# Reading mutations in an antibody against ribosomal protein bS16

The antibody covered a stretch of beta strands on its target, together with neighbouring loops and the edge of a helix. This surface mixed charged side chains, many of them basic, with a few hydrophobic ones. The target was bS16, a protein of the bacterial small ribosomal subunit.

Target sequence: MLRIRLSRHGRKKDPHYRVVVAEKHKAREGRFVEIVGYYNPALKPVRLKLDLDRIEHWVKQGAQPSNTVRVLINKVRQST

Starting antibody Fv: VH: QVQLQQPGTDLVKPGASVKLSCKASGYAFTYHDIHWVKQRPGQGLEWIGNIMFRIEYPNQNEKFKNKATLTVDKSSSTAYMHLSSLTSEDSAVYYCAIRTRPGDYWGQGTTLTVSS VL: DIVMTQSQKFMSTSVGDRVSVTCKASQNVGRAVAWYQQKPGQSPKALIYSASNRFSGVPDRFTGSGSGTDFTLTISDVQSEDLTEYFCEQEYETPYTFGGGTKLEIK

Backbone model:
């Protein structure tokens, strides 16, 4: 089963994330099916970009967004 | 399948700049990172950084932050790496790659020679 | 930066043998290790991702194992085309880093 989730890209004390399509298991495997965004909560202002068209494509194929990703999707949709 | 085309060679003078290209074709690769890797004889492989085509957000090795600038042109499906202030240490083969779980695709590499 | 160490720069083997190439990470990288083969004059070819998963088209004689800090690429029934160079890479955190390489040579 595919998920749309955050994948930590930086170190633990300097977190920045990619939003990825990947299998449910294994917290960190280094590889994923597709990258659909990035999220850097440590910046001012916060950097958040999502490819909503690709996210919708994967959701239609059965991929499940995590709760955190659902929140981020809603933020992007409301600001555009 | 995915193909990554790079020029085979490039010859430049010290102190100049160069813009290396990596043209992607075939499969819809714009949904993936393009990675750049440097290889000098006897020094192995060094990861320079990556950039996503659609989001255009580069992530670079700090070692190369003042040497390399990564960009993409979505309309031509081409990734670029700009190298500045060239020295003999920049003489190397430079690869672009798409590195994903379904597939791992590498360009043939561009051999850059920095010579006076 | 995470250092990936391949302690053997050269290894001698014979066709038909079993050989193991090792790679040690300077810190825990989970399973986020890839293995590459590179023949002279060619670009790297990925063999293994996530420590133990073969890419499509990679022969079964290539087996990856390990997690944490210690990783192994095992080649069973070595073929003459396998006598070339192998690199590990951690993909756990940026900057991604490669091992120094291990060249397999005929005994």
């Amino acid at each position: 089963m595919l998920r749309i989730r955050l994948s930590r890209h930086g170190r633990k004390k300097d977190p920045h994330y990619r939003v990825v399509v990947a299998e449910k298991h294994k917290a960190r495997e280094g590889r994923f099916v597709e990258i659909v965004g990035y999220y850097n909560p440590a910046l001012k202002p916060v950097r958040l970009k999502l490819d909503l068209d690709r996210i919708e494509h994967w959701v239609k194929q059965g991929a499940q967004p995590s709760n955190t990703v659902r929140v981020l999707i809603n933020k992007v949709r409301q600001s555009t | 399948q995915v193909q990554l085309q790079q020029p085979g060679t490039d010859l430049v003078k010290p102190g100049a700049s160069v813009k290396l290209s990596c043209k992607a074709s075939g499969y819809a690769f714009t949904y993936h990172d393009i990675h750049w890797v440097k290889q000098r004889p006897g020094q192995g492989l060094e990861w320079i950084g990556n950039i996503m085509f659609r989001i255009e957000y580069p992530n670079q090795n700090e070692k190369f932050k003042n040497k390399a600038t990564l960009t993409v042109d979505k309309s031509s499906s081409t990734a670029y790496m700009h190298l500045s202030s060239l020295t003999s240490e920049d003489s190397a083969v430079y690869y672009c790659a798409i590195r994903t779980r379904p597939g791992d695709y590498w360009g043939q590499g561009t051999t850059l020679t920095v010579s006076s | 930066d995470i250092v990936m160490t391949q302690s053997q720069k050269f290894m001698s083997t014979s066709v038909g043998d079993r050989v193991s190439v090792t790679c040690k990470a300077s810190q825990n990288v989970g399973r986020a290790v890839a293995w590459y083969q590179q023949k002279p004059g060619q670009s790297p070819k990925a063999l293994i991702y996530s420590a133990s998963n073969r890419f499509s088209g990679v022969p079964d004689r290539f087996t990856g194992s390990g997690s944490g800090t210690d990783f192994t690429l095992t080649i069973s029934d070595v073929q003459s085309e396998d006598l070339t160079e192998y690199f590990c890479e951690q993909e756990y955190e940026t900057p991604y880093t490669f091992g120094g390489g291990t060249k397999l040579e005929i005994k």

H: and L: mark the antibody's heavy and light chains, residues without a prefix belong to the target, and numbering is sequential along each chain. All structures and changes in binding were computed predictions, not measurements. Each round mutated the best design so far, called the template, and was compared with it.

## Round 1: H:R99K and L:Y92E

H:R99 sat near the like-charged R31, while L:Y92 hydrogen-bonded to R28 and lay against it. The pair was predicted to be helpful and became the template. H:K99 packed against R31, and L:E92 formed a salt bridge with R28. That charge pairing may have contributed, but neither mutation was tested alone.

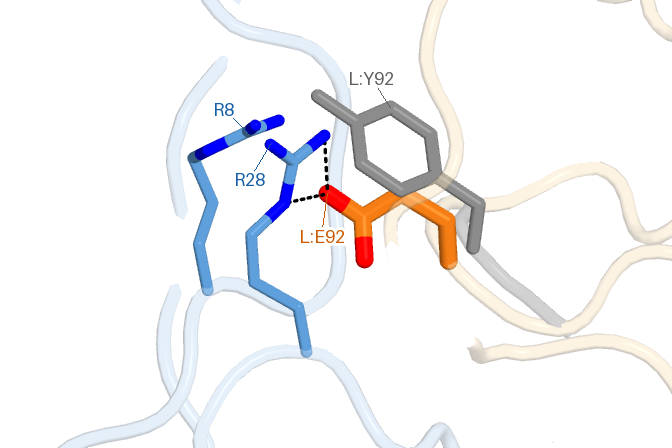
L:Y92E is shown with R8 and R28, the old side chain in gray, the new one in orange and target residues in blue. These views use one predicted model apiece and draw its polar contacts as dashes; only those that persist from model to model count as bonds in the text.

## Round 2: L:E93Y

In CDR-L3, L:E93 made a salt bridge with R8 and touched R11. Tyrosine was predicted to be harmless but no improvement, so the template stayed. Its ring lay against R11 and K12, perhaps offsetting the lost bridge.

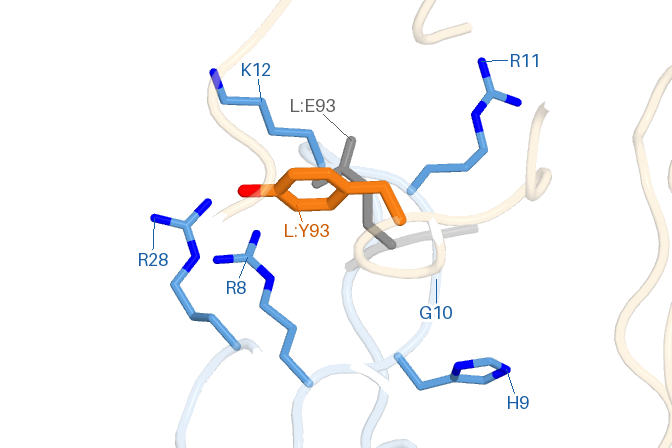
L:E93Y is shown with R8, the H9–K12 loop and R28.

## Round 3: H:D33Y

H:D33, in CDR-H1, formed a salt bridge with R18. This mutation was predicted to be severely harmful and was dropped. No reliable pose emerged, so crowding by the large ring could only be a guess.

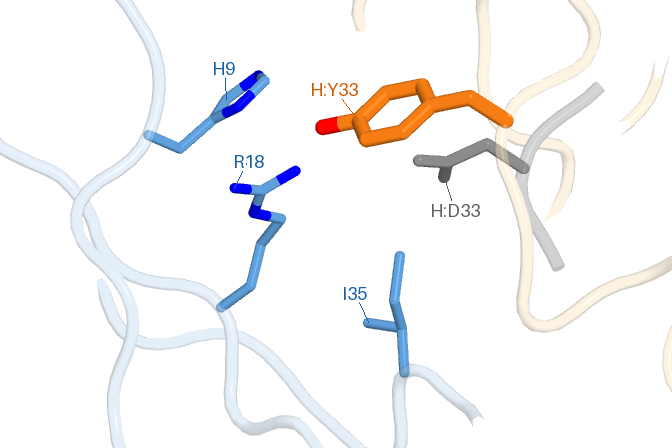
H:D33Y is shown with H9, R18 and I35.

## Round 4: L:T94D

L:T94 rested against H9 and hydrogen-bonded to its backbone. Aspartate, predicted to be helpful, entered the template. It kept the backbone-to-backbone bond with H9 and added a hydrogen bond to H16 and a salt bridge with R18. A short acid apparently suited this histidine and arginine cluster.

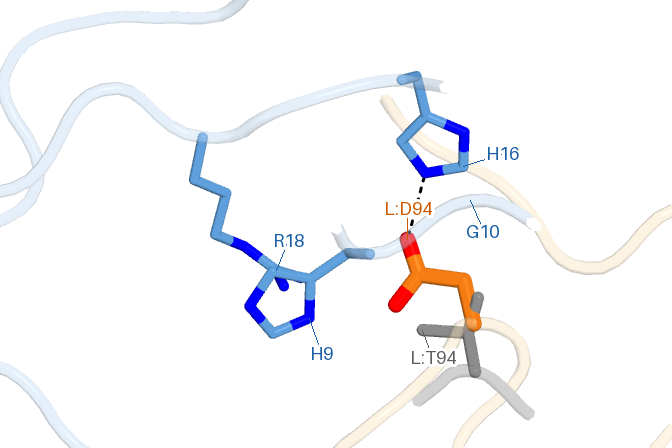
L:T94D is shown with H9, G10, H16 and R18.

## Round 5: H:R101E

From CDR-H3, H:R101 paired with E23 and leaned on R31 and F32. The charge reversal was predicted to be neutral and was not kept. Glutamate found K26 instead, suggesting that either charge could find a partner here.

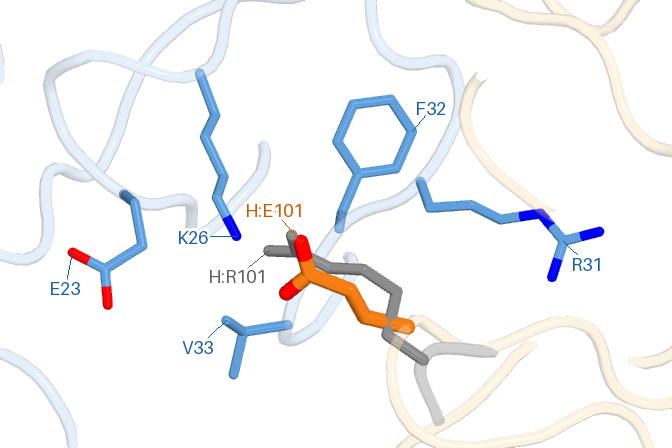
H:R101E is shown with E23, K26, R31, F32 and V33.

## Round 6: L:D94S

L:D94 engaged H9, H16 and R18. Serine was predicted to be harmful, so aspartate remained. Only the H9 contacts survived. Like threonine before it, serine lacked the carboxylate that probably made H16 and R18 useful partners.

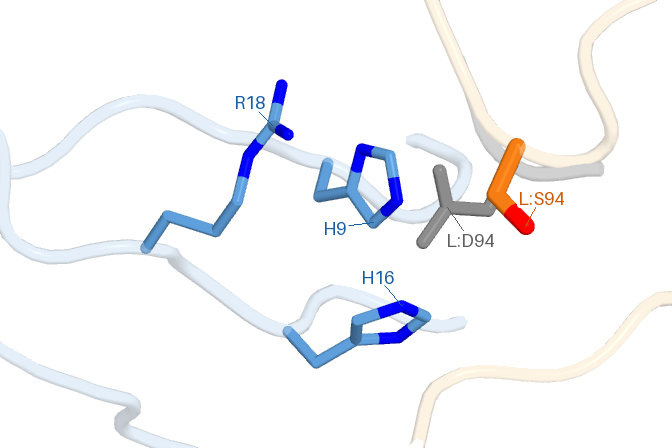
L:D94S is shown with H9, H16 and R18.

## Round 7: H:D104Y and L:R31L

H:D104 formed a salt bridge with the target's R31, while L:R31 formed one with E29 and shared a backbone bond with R28. Together the mutations were predicted to be harmful, and both were discarded. The pose shifted, H:Y104 only grazed E29 and G30, and L:L31 held no lasting contact. Either lost charge pair could have been responsible.

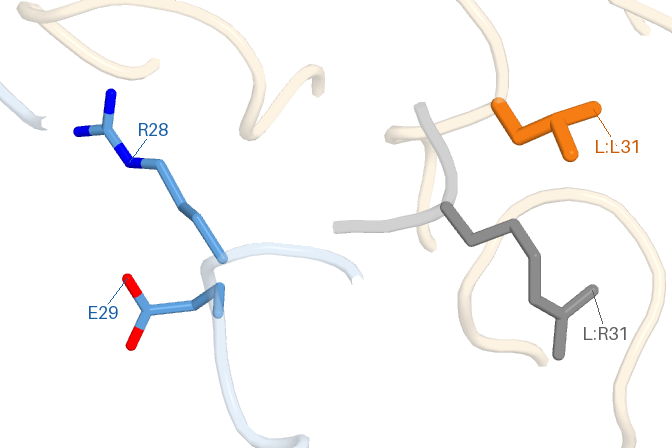
L:R31L is shown with R28 and E29.

## Round 8: H:Y57D

H:Y57, in CDR-H2, lay against Y38 and R47. The exchange was predicted to be harmless, without gain, and the template stood. Aspartate made a salt bridge and a backbone-mediated hydrogen bond with R47, seemingly an even trade for the ring's packing.

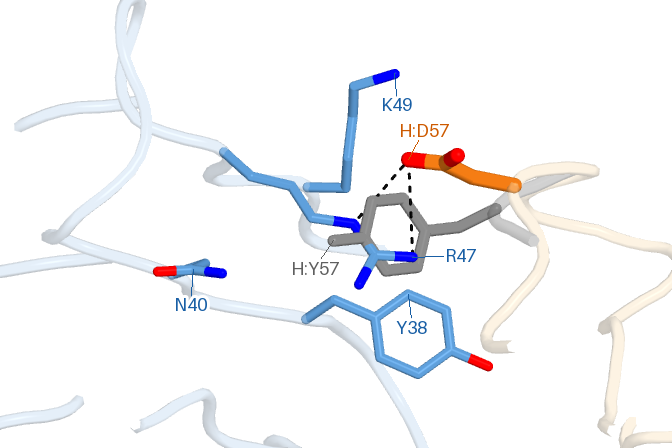
H:Y57D is shown with Y38, N40, R47 and K49.

## Round 9: H:N50F and L:A32V

H:N50 hydrogen-bonded to Y38, and L:A32 shared a backbone bond with R28. The combination was predicted to be harmful and was set aside. H:F50 touched R18 and L:V32 touched E29 and G30, but several CDR-L1 hydrogen bonds to R28 disappeared. The added bulk may have disturbed that fit.

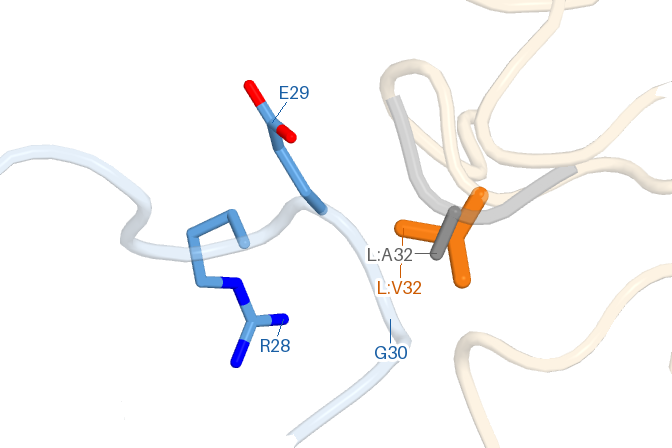
L:A32V is shown with R28, E29 and G30.

## Round 10: H:N50F and L:A32W

The same residues, bonded to Y38 and R28 respectively, became phenylalanine and tryptophan. This pair too was predicted to be harmful, leaving the template unchanged. L:W32 bonded to the R28 backbone and packed against R28, G30 and F32, yet L:N28 again lost its bonds to R28. Since both rounds included H:N50F, position 32 could not be blamed alone.

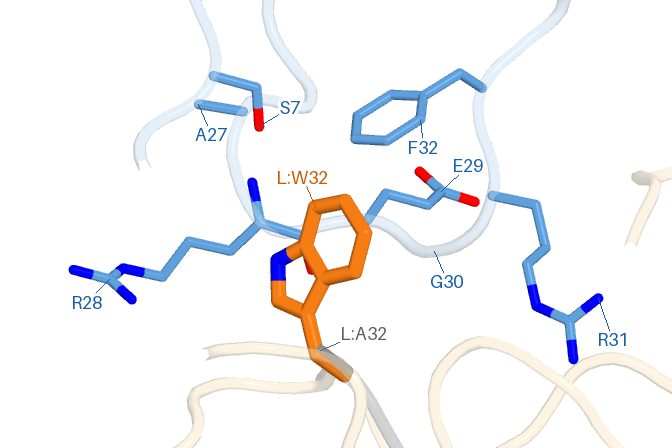
L:A32W is shown with S7 and the A27–F32 stretch.

## Round 11: L:E93Q

L:E93 still paired with R8 and touched R11. Glutamine was predicted to be neutral and was not adopted. It retained only the R11 contact, suggesting that the R8 bridge contributed little.

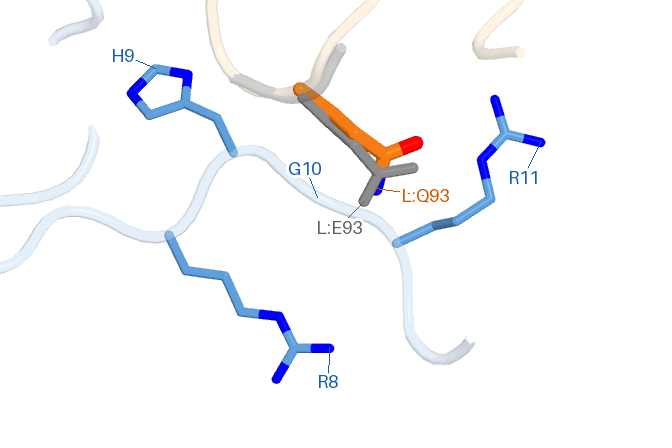
L:E93Q is shown with R8, H9, G10 and R11.

## Round 12: H:I55Q and L:R31N

H:I55 nestled against G37, K49 and D51, while L:R31 held R28 and E29. The two mutations were predicted to be harmful together, and neither was kept. H:Q55 touched Y38 and hydrogen-bonded to D51 and the I35 backbone, but L:N31 had no stable partner. As in round 7, losing L:R31 was a plausible but unisolated cause.

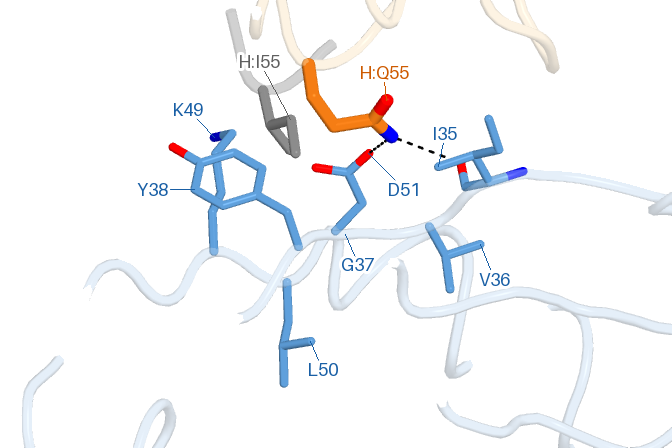
H:I55Q is shown with the I35–Y38 and K49–D51 segments.

## Round 13: H:Y31Q and L:E92D

H:Y31 leaned on the target's helix at R54, and L:E92 packed against R28 in a salt bridge. The pair was predicted to be very harmful and was rejected. H:Q31 touched E34 instead, while L:D92 kept the bridge without the packing. Losing the aromatic ring may have mattered, though these contacts hardly explained so large a drop.

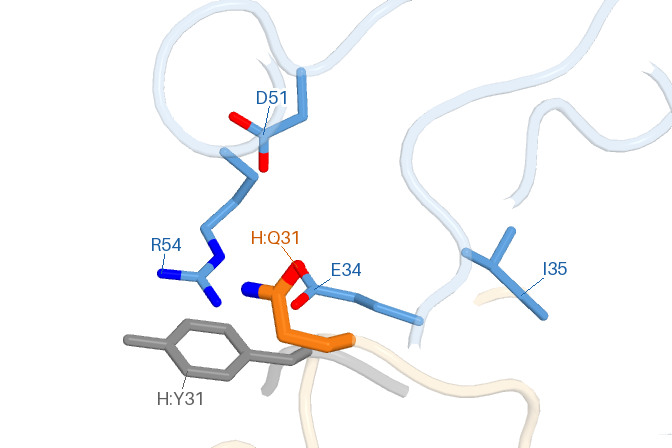
H:Y31Q is shown with E34, I35, D51 and R54.

## Round 14: H:Y57F

H:Y57 again started against Y38 and R47. Removing its hydroxyl was predicted to be harmless but no better, so tyrosine stayed. Phenylalanine kept both contacts and reached K49, implying that the hydroxyl was dispensable.

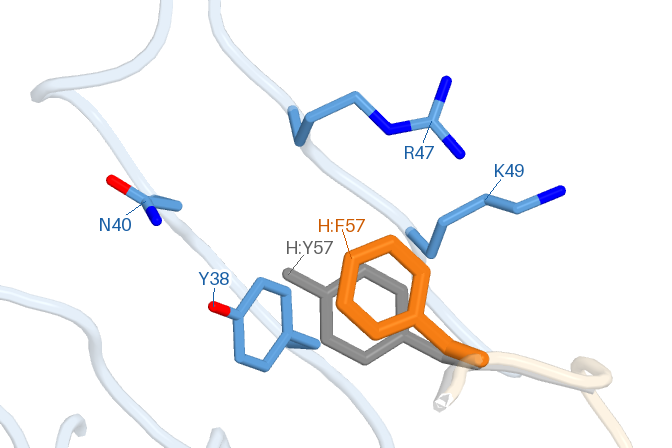
H:Y57F is shown with Y38, N40, R47 and K49.

## Round 15: H:I55F

H:I55 contacted G37, K49 and D51. Phenylalanine was predicted to be harmful and was not retained. It spread across V36, G37, Y38 and K49 but left D51, and neighbouring H:M52 and H:R54 lost contacts with V36 and R54. The ring probably fitted the strand surface less well than isoleucine.

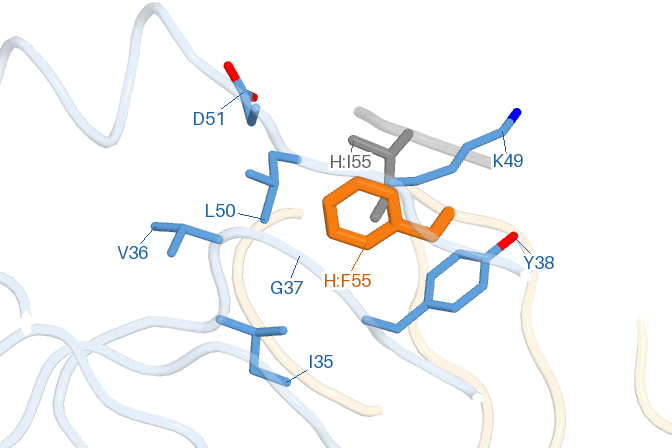
H:I55F is shown with the I35–Y38 and K49–D51 segments.

## Round 16: H:P102Y

H:P102, in CDR-H3, had no consistent contact with the target. The mutation was predicted to be helpful and joined the template. Tyrosine merely brushed V33, while elsewhere L:E93 gained a salt bridge with R11. The direct contact did not explain the gain, which might have reflected a change in loop shape.

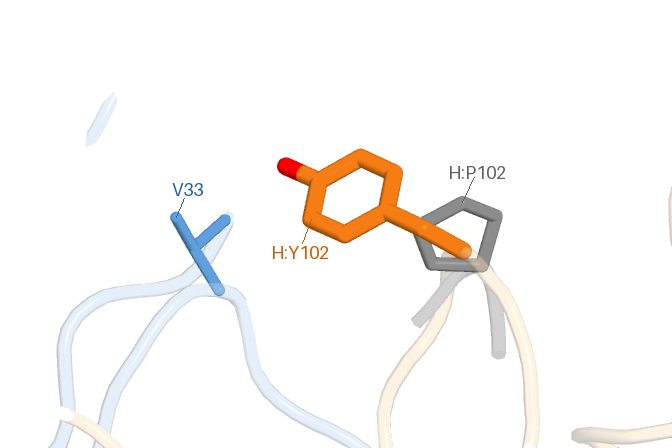
H:P102Y is shown with V33.

## Round 17: H:D33P and L:E92D

H:D33 by now only skimmed R18 and I35, and L:E92 still packed against and paired with R28. This combination was predicted to be helpful and became the template. H:P33 settled against I35, L:D92 preserved the bridge, and L:Y96 gained a hydrogen bond to R18. Compact, nonpolar proline may have suited I35, although the credit was shared. The result also made H:Y31Q the likelier culprit in round 13.

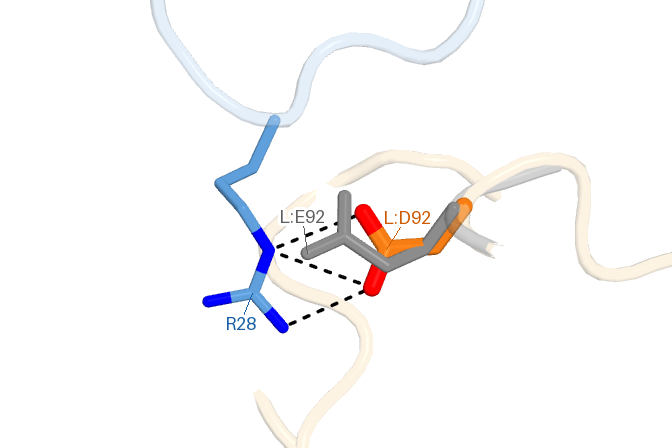
L:E92D is shown with R28.

## What the predictions favored on bS16

The best design came from round 17 and carried H:D33P, H:R99K, H:P102Y, L:Y92D and L:T94D. It was predicted to bind far better than the starting antibody, with a confidently modelled interface.

Final antibody Fv: VH: QVQLQQPGTDLVKPGASVKLSCKASGYAFTYHPIHWVKQRPGQGLEWIGNIMFRIEYPNQNEKFKNKATLTVDKSSSTAYMHLSSLTSEDSAVYYCAIKTRYGDYWGQGTTLTVSS VL: DIVMTQSQKFMSTSVGDRVSVTCKASQNVGRAVAWYQQKPGQSPKALIYSASNRFSGVPDRFTGSGSGTDFTLTISDVQSEDLTEYFCEQEDEDPYTFGGGTKLEIK

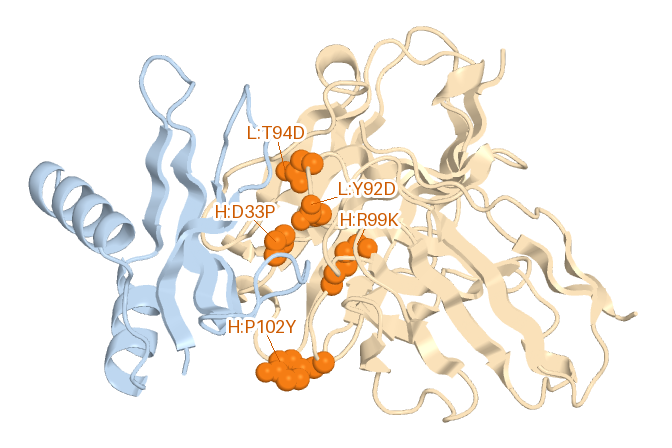
The final complex is shown with the target in pale blue, the antibody in pale orange and side chains that differ from the start as orange spheres.

The predictions favored acids facing the target's arginines. The clearest case was L:D94, beside H16 and R18. An acid at L:92 met R28, while L:E91, never varied, and H:D104 met R31. In the opposite direction, L:R31 paired with E29.

Along the strands and helix, they favored close packing: proline at H:33 against I35, isoleucine at H:55, and probably tyrosine at H:31. Tyrosine was also preferred to proline at H:102, for unclear reasons. L:93, H:57 and H:101 tolerated changes of charge without benefit.

The mutations to avoid were tyrosine at H:33, phenylalanine at H:55 and removal of the acid at L:94. Evidence from paired mutations also argued, less firmly, against replacing H:Y31, H:D104 or L:R31, and against enlarging H:N50 and L:A32 together.